# Design review: a nanobody against a molybdopterin synthase sulfur carrier

The target is the sulfur carrier subunit of molybdopterin synthase from Thermoprotei.

Target sequence: MKITILFFATLRDKFGKEKTVKLNRNSTRLIEVISKVDGLKEEIVEGGSIKKMYKILVNGINVEFLDKLDTLVRDGDEICIFPPAGGG

The site centres on hydrophobic strand residues L6, F8, L57 and F82. A loop bearing N59, G60 and I61 leads to F65 and L66, while R12, K55, D77 and E78 supply charges.

Starting nanobody: QVQLQESGGGLVQAGGSLRLSCAASGTISSIHFMGWYRQAPGKERELVAGITSRGRIYYADSVKGRFTISRDNAKNTVYLQMNSLKPEDTAVYYCAVNLIKEDEDYGLLDYWGQGTQVTVSS

This is the structural model for those sequences.
Amino acid sequence: MKITILFFATLRDKFGKEKTVKLNRNSTRLIEVISKVDGLKEEIVEGGSIKKMYKILVNGINVEFLDKLDTLVRDGDEICIFPPAGGG
Amino acid sequence: QVQLQESGGGLVQAGGSLRLSCAASGTISSIHFMGWYRQAPGKERELVAGITSRGRIYYADSVKGRFTISRDNAKNTVYLQMNSLKPEDTAVYYCAVNLIKEDEDYGLLDYWGQGTQVTVSS
Repeated sequence: MKITILFFATLRDKFGKEKTVKLNRNSTRLIEVISKVDGLKEEIVEGGSIKKMYKILVNGINVEFLDKLDTLVRDGDEICIFPPAGGG
Repeated sequence: QVQLQESGGGLVQAGGSLRLSCAASGTISSIHFMGWYRQAPGKERELVAGITSRGRIYYADSVKGRFTISRDNAKNTVYLQMNSLKPEDTAVYYCAVNLIKEDEDYGLLDYWGQGTQVTVSS
């Protein structure tokens, strides 16, 4: 399967605008996709949970309304990651 | 800016049907997701059904087989056909959209409707 991750705001400086993750599976958990991108898990996950004020969308749906890091993803899904808003 | 106009809520007996509508207008060219959420008294807001710009559809397990979401792209309107309604479906139903703005670093804008009450009596 092929998953597209889009990065926004300051995450673009670290990861670029887009990464493609390819896996030889029909579906997997969101955390497995995150783990395939160097440095991403450390940036957005702490203690097995999404860090506060980060937002992750799977096909436009905030994963807080799904299964969070255990959310199932499949071929062609689009993941959008937004860092905390504000700050100076 | 996006304006959401909801309609179709009301009071219905168990087993009945309602159809909710949500029309989006304004700066709508980049709507990524449109969907319905609900919040019952004393509970957290939950996603009920949604549809993406690419046509992918989500349903909560509690409504699968009973609710059908559809979209009229020409009208930027999403519909929720609710059949076989149960008292447990009683809630305020909210239409929501999100937009991803590629030109700004923050990128994400969420817009919510005012909510429409659905009450299912036994």

Numbering is sequential along each chain, not by an antibody scheme. All structures here are predicted, and the binding verdicts are computed from them, not measured. Each step mutates the template, meaning the best design so far, and is compared with it.

## The G60 backbone and the aromatic patch

Step 1, H32L+N98S+I100M, is predicted to bind worse. In the template, H32 of CDR1 and N98 of CDR3 hydrogen-bond to the backbone of target G60, while I100 rests against target F8. Leucine's side chain cannot form such a bond and serine may be too short, but the variant has no reliable pose to confirm either idea.

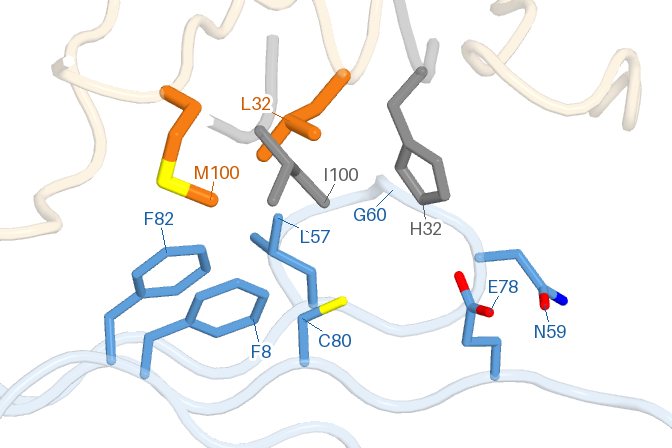
I100M and H32L near target F8, G60 and F82, with old side chains gray, new ones orange and target residues blue. The close-ups each come from a single predicted structure, whose polar contacts are dashed; only those that persist from model to model count as bonds in the text.

Step 2, G107A, leaves predicted binding about the same. This CDR3 glycine grazes target F8 and F82, and alanine grazes only F82. The backbone hydrogen bond between binder D105 and target A9 disappears at no evident cost.

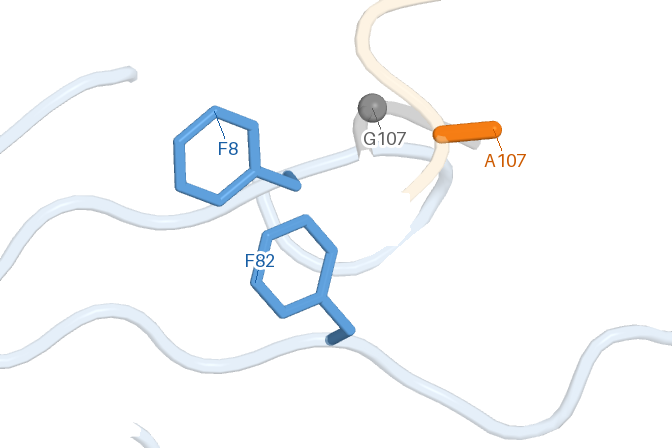
G107A beside target F8 and F82.

## The acidic edge and CDR3

Step 3, R54V+R56A+G107D, is expected to hurt greatly. The template's CDR2 arginines form salt bridges, R54 with target E78 and R56 with target D77. Removing these charges while placing an aspartate near aromatic rings is plausibly costly, though the variant cannot be placed with confidence and no single mutation can be blamed.

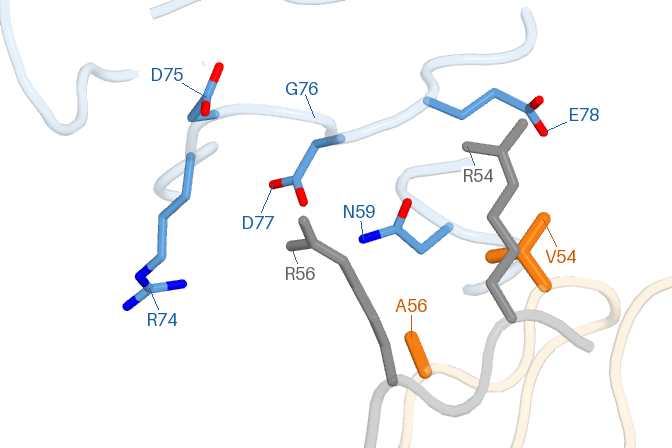
R56A and R54V near target R74, D77 and E78.

With G107M, step 4 makes no appreciable difference to predicted binding. Methionine offers more hydrophobic surface than glycine, yet finds no lasting contact. Elsewhere, binder R56 gains a hydrogen bond to the backbone of target G76 and no longer sits close to the like charge of target R74.

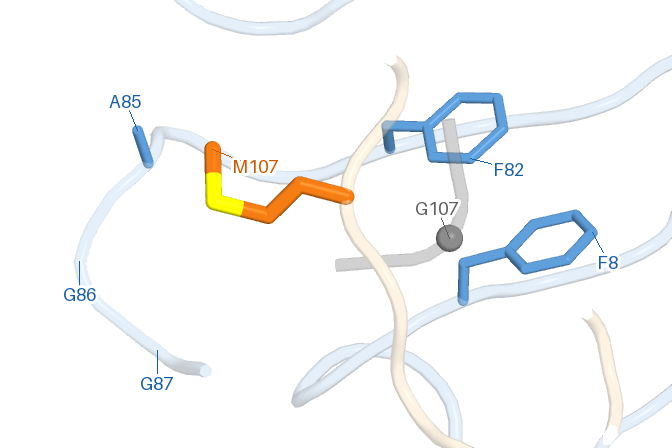
G107M with target F8, F82 and A85 to G87.

Step 5, R56N+N98L+Y106L, is predicted to bind far worse. It removes the charge that pairs with target D77 and the amide that bonds to target G60, and replaces a tyrosine that only brushes target A9 and F82. The polar losses seem the likelier cause, but no dependable pose emerges.

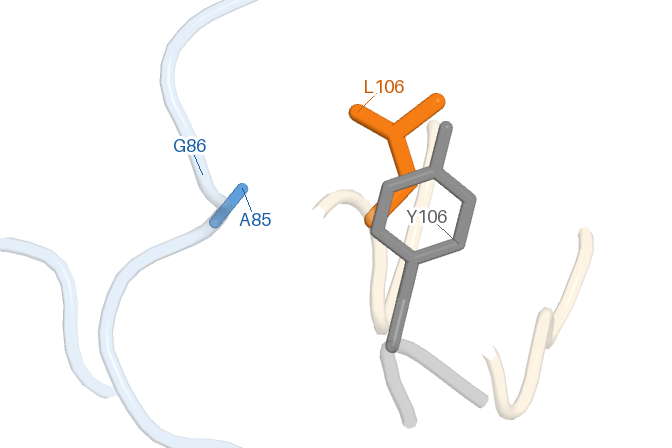
Y106L near target A85 and G86.

## The loop from N59 to I61

Step 6, H32K+Y58N+D110W, is expected neither to help nor to hurt. Binder K32 gives up histidine's bond to target G60 and only skims target E78. In CDR2, N58 keeps the packing on target I61 but loses L66. In CDR3, position 110 trades a faint contact with target K55 for faint ones with L57 and G60. The original side chains appear replaceable, at least in this combination.

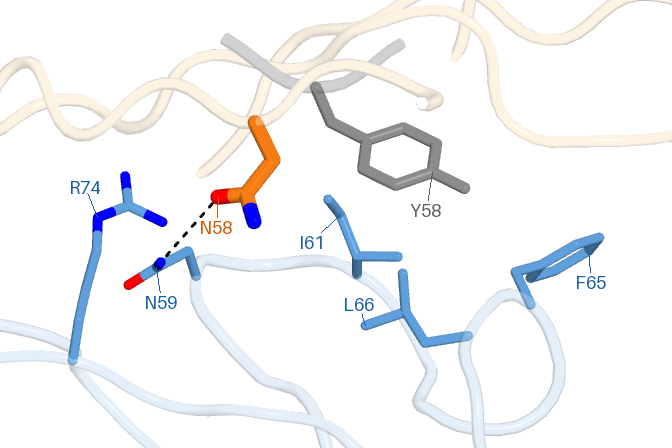
Y58N among target I61, F65 and L66.

Step 7, T52N, is predicted to bind far better. Threonine in this CDR2 position simply packs against target N59, whereas asparagine hydrogen-bonds to its backbone, probably because the amide reaches farther than the hydroxyl. Other shifts may contribute: binder R56 bonds to the backbone of target G76, and binder Y106 settles on target F8 and R12, although binder D105 loses its backbone bond to target A9. This variant becomes the template.

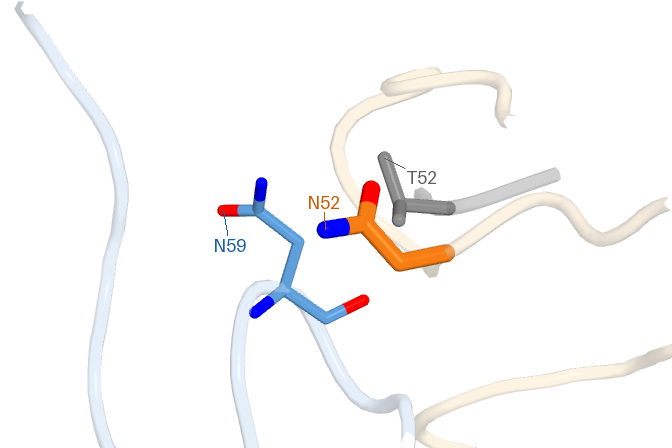
T52N beside target N59.

## CDR2 charges and the strand surface

In step 8, R54N+R56N+L108Y is expected to hurt. The short, neutral asparagines lose the salt bridges to target E78 and D77, along with hydrogen bonds to the backbone of D75 and G76. Binder Y108 keeps leucine's packing on target L57 and F82 and adds K55, but binder D110 loses its salt bridge to that lysine amid other CDR3 shifts. The extra packing apparently cannot repay the lost charge pairing.

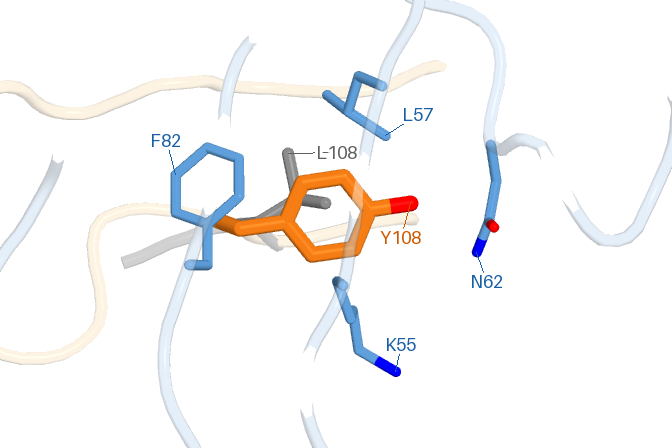
L108Y with target K55, L57, N62 and F82.

Predicted binding holds steady in step 9, R56K. Lysine preserves the packing on target N59 and the salt bridge to D77, but drops arginine's bonds to the D75 and G76 backbone. This suggests that positive charge matters more here than those hydrogen bonds. The template keeps arginine.

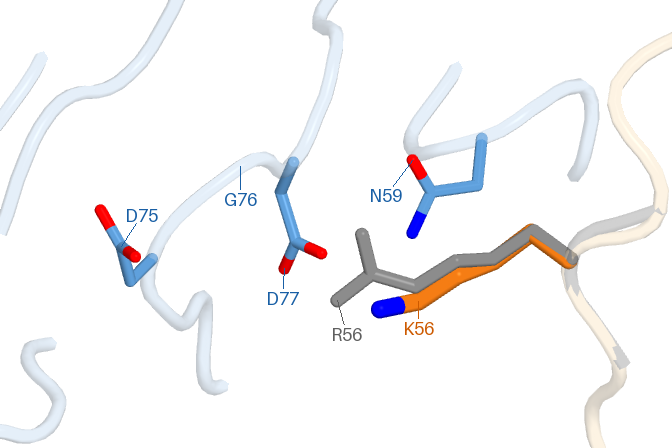
R56K near target N59, D75, G76 and D77.

Step 10, S30G+R56K+G107Y, is predicted to bind better. Binder position 30 makes no stable contact before or after, and K56 behaves as it does alone. Y107, however, lies against target F8 and F82, where glycine scarcely reached F82. An aromatic ring suits this patch and may achieve what alanine and methionine do not, though its effect is not isolated.

Binder H32 also gains a hydrogen bond to target E78, and binder N98 and E102 pack on target L57 and L6 respectively. Binder Y106 releases target F8 and R12, and L108 releases target L57. All three mutations join T52N in the template.

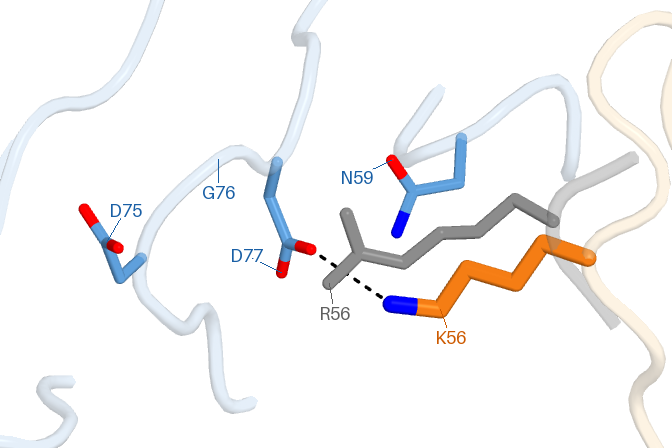
R56K, one of this step's mutations, with target N59 and D75 to D77.

## The centre of the interface

Step 11, F33S+N98S+L109A, is expected to hurt severely. In CDR1, S33 gains a hydrogen bond to the backbone of target G60 but loses phenylalanine's packing on I61. Binder S98 gives up both target L57 and the G60 bond, and A109 no longer reaches target K55 or F82. The pose shifts, suggesting that shrinking these side chains together removes support that seats the nanobody.

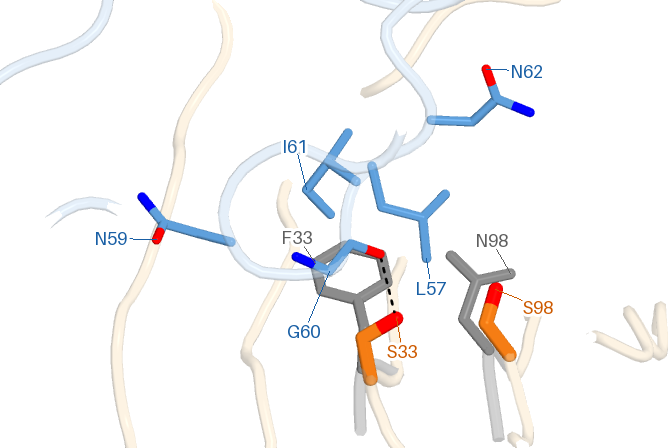
F33S and N98S near target L57, G60 and I61.

## CDR3 and its surroundings

Step 12, S29A+E104R+Y106G, is predicted to bind about as well as the template. None of the replaced residues has a persistent target contact. Afterwards, binder A29 still has none, R104 brushes target A9, and G106 brushes F8, A9 and F82. The contacts that binder H32, N98 and E102 gained in step 10 vanish, perhaps offset by closer engagement of binder D105 with target A9 and of L108 with target K55.

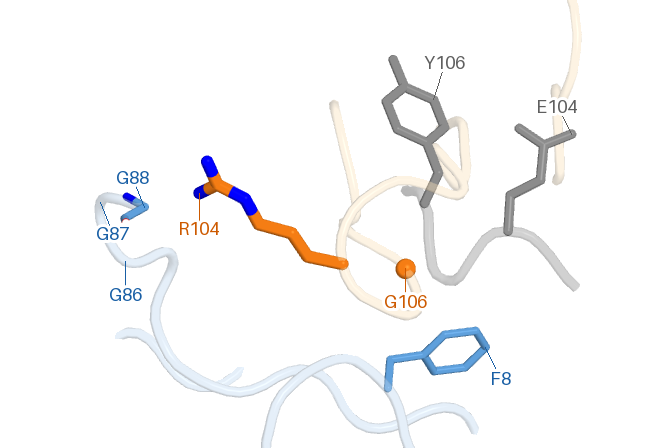
Y106G and E104R with target F8 and G86 to G88.

Step 13, E104R alone, is expected to hurt. Neither side chain holds on to the target, so the effect seems indirect. The same H32, N98 and E102 contacts are lost, while binder Y106 returns to target F8 and R12, and L108 to target L57. The accompanying mutations in step 12 may compensate for R104, but the contacts do not settle why the outcomes differ.

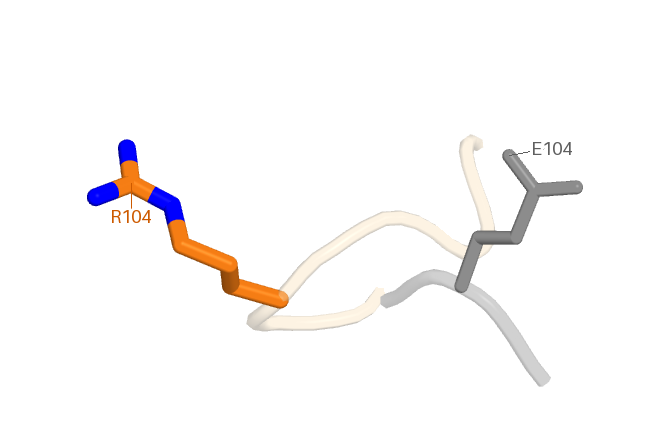
E104R, with the old binder laid onto the new pose and no target residue close enough to draw.

For step 14, K56D+Y107V+L109P, the prediction is far worse binding. Aspartate puts a negative charge where lysine paired with target D77. Valine removes the ring lying on target F8 and F82, and proline replaces a leucine packed on K55 and F82 while constraining the backbone. Any of these could be damaging, and the variant yields no trustworthy pose.

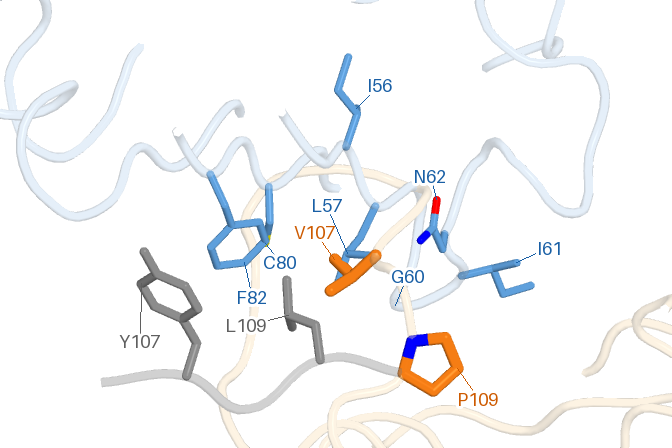
Y107V and L109P laid onto the earlier design's pose, near target L57, N62 and F82.

Step 15, K101S, is predicted to bind worse. This CDR3 position has no steady hold on the target as either residue. Binder H32, N98 and E102 again lose their step 10 gains, while Y106 packs on target F8 and R12, and Y107 on target A9. Lysine may influence the loop's shape, but no direct contact explains the result.

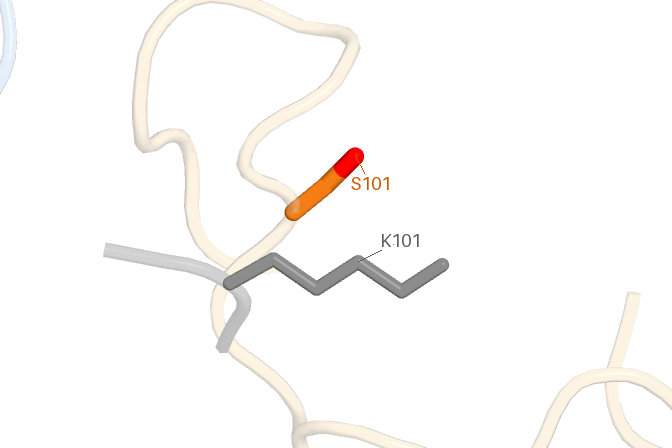
K101S, with the old binder overlaid on the new pose and no target residue within drawing range.

Step 16, R54K+D105P+D110T, leaves expected binding essentially unchanged. Binder K54 retains the salt bridge to target E78, again suggesting that lysine can supply the charge CDR2 needs. P105 packs on target A9 in place of aspartate's hydrogen bond to A9 and salt bridge to R12. T110 loses the polar links to target K55 and N62. New packing by binder Y106 and L108 may offset these and other CDR3 losses. The template stays as it is.

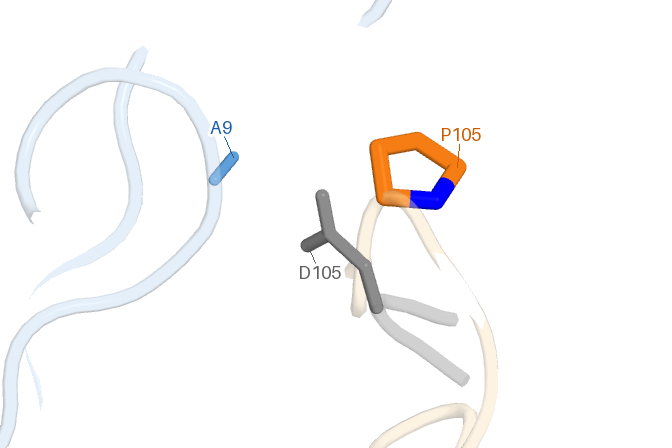
D105P beside target A9, with the old binder laid onto the new pose.

## The whole interface

The best design is the step 10 template, S30G+T52N+R56K+G107Y. It is predicted to bind far better than the starting nanobody, and its interface is modelled with confidence.

Final sequence: QVQLQESGGGLVQAGGSLRLSCAASGTISGIHFMGWYRQAPGKERELVAGINSRGKIYYADSVKGRFTISRDNAKNTVYLQMNSLKPEDTAVYYCAVNLIKEDEDYYLLDYWGQGTQVTVSS

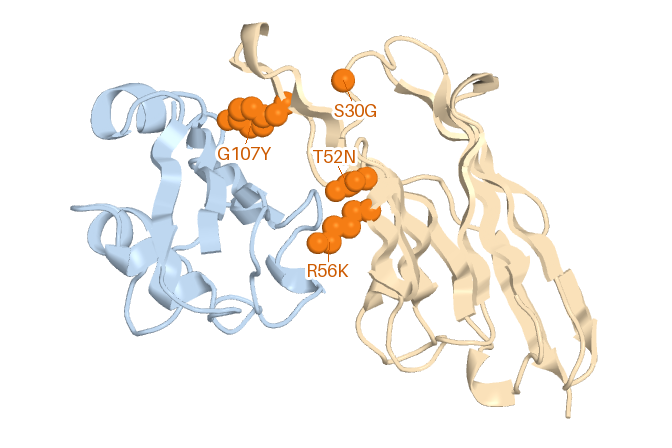
The final complex, with the target pale blue, the binder pale orange and side chains that differ from the start as orange spheres.

In CDR2, the predictions favor asparagine at binder position 52, bonding to the backbone of target N59; this is the clearest gain from a single mutation. They also favor arginine or lysine at 54 and 56, facing target E78 and D77.

Over the target's strands, the favored design offers hydrophobic side chains: I100 and Y107 on target F8 and F82, and L109 on K55 and F82. Binder N98 supplies an amide for the backbone of target G60. Binder F33, L47 and Y58 cover target I61, while framework Y37 and W112 meet target F65. These preferences rest on combined mutations or on modelled contacts alone, so they are less certain.

The predictions argue against neutralizing the CDR2 charges together, putting an acid at 56, or shrinking 33, 98 and 109 at once. Every variant that replaces N98 also fares worse, though always alongside other mutations. Even K101 and E104, which make no steady target contact, are best retained, since the single mutation tried at each is expected to hurt.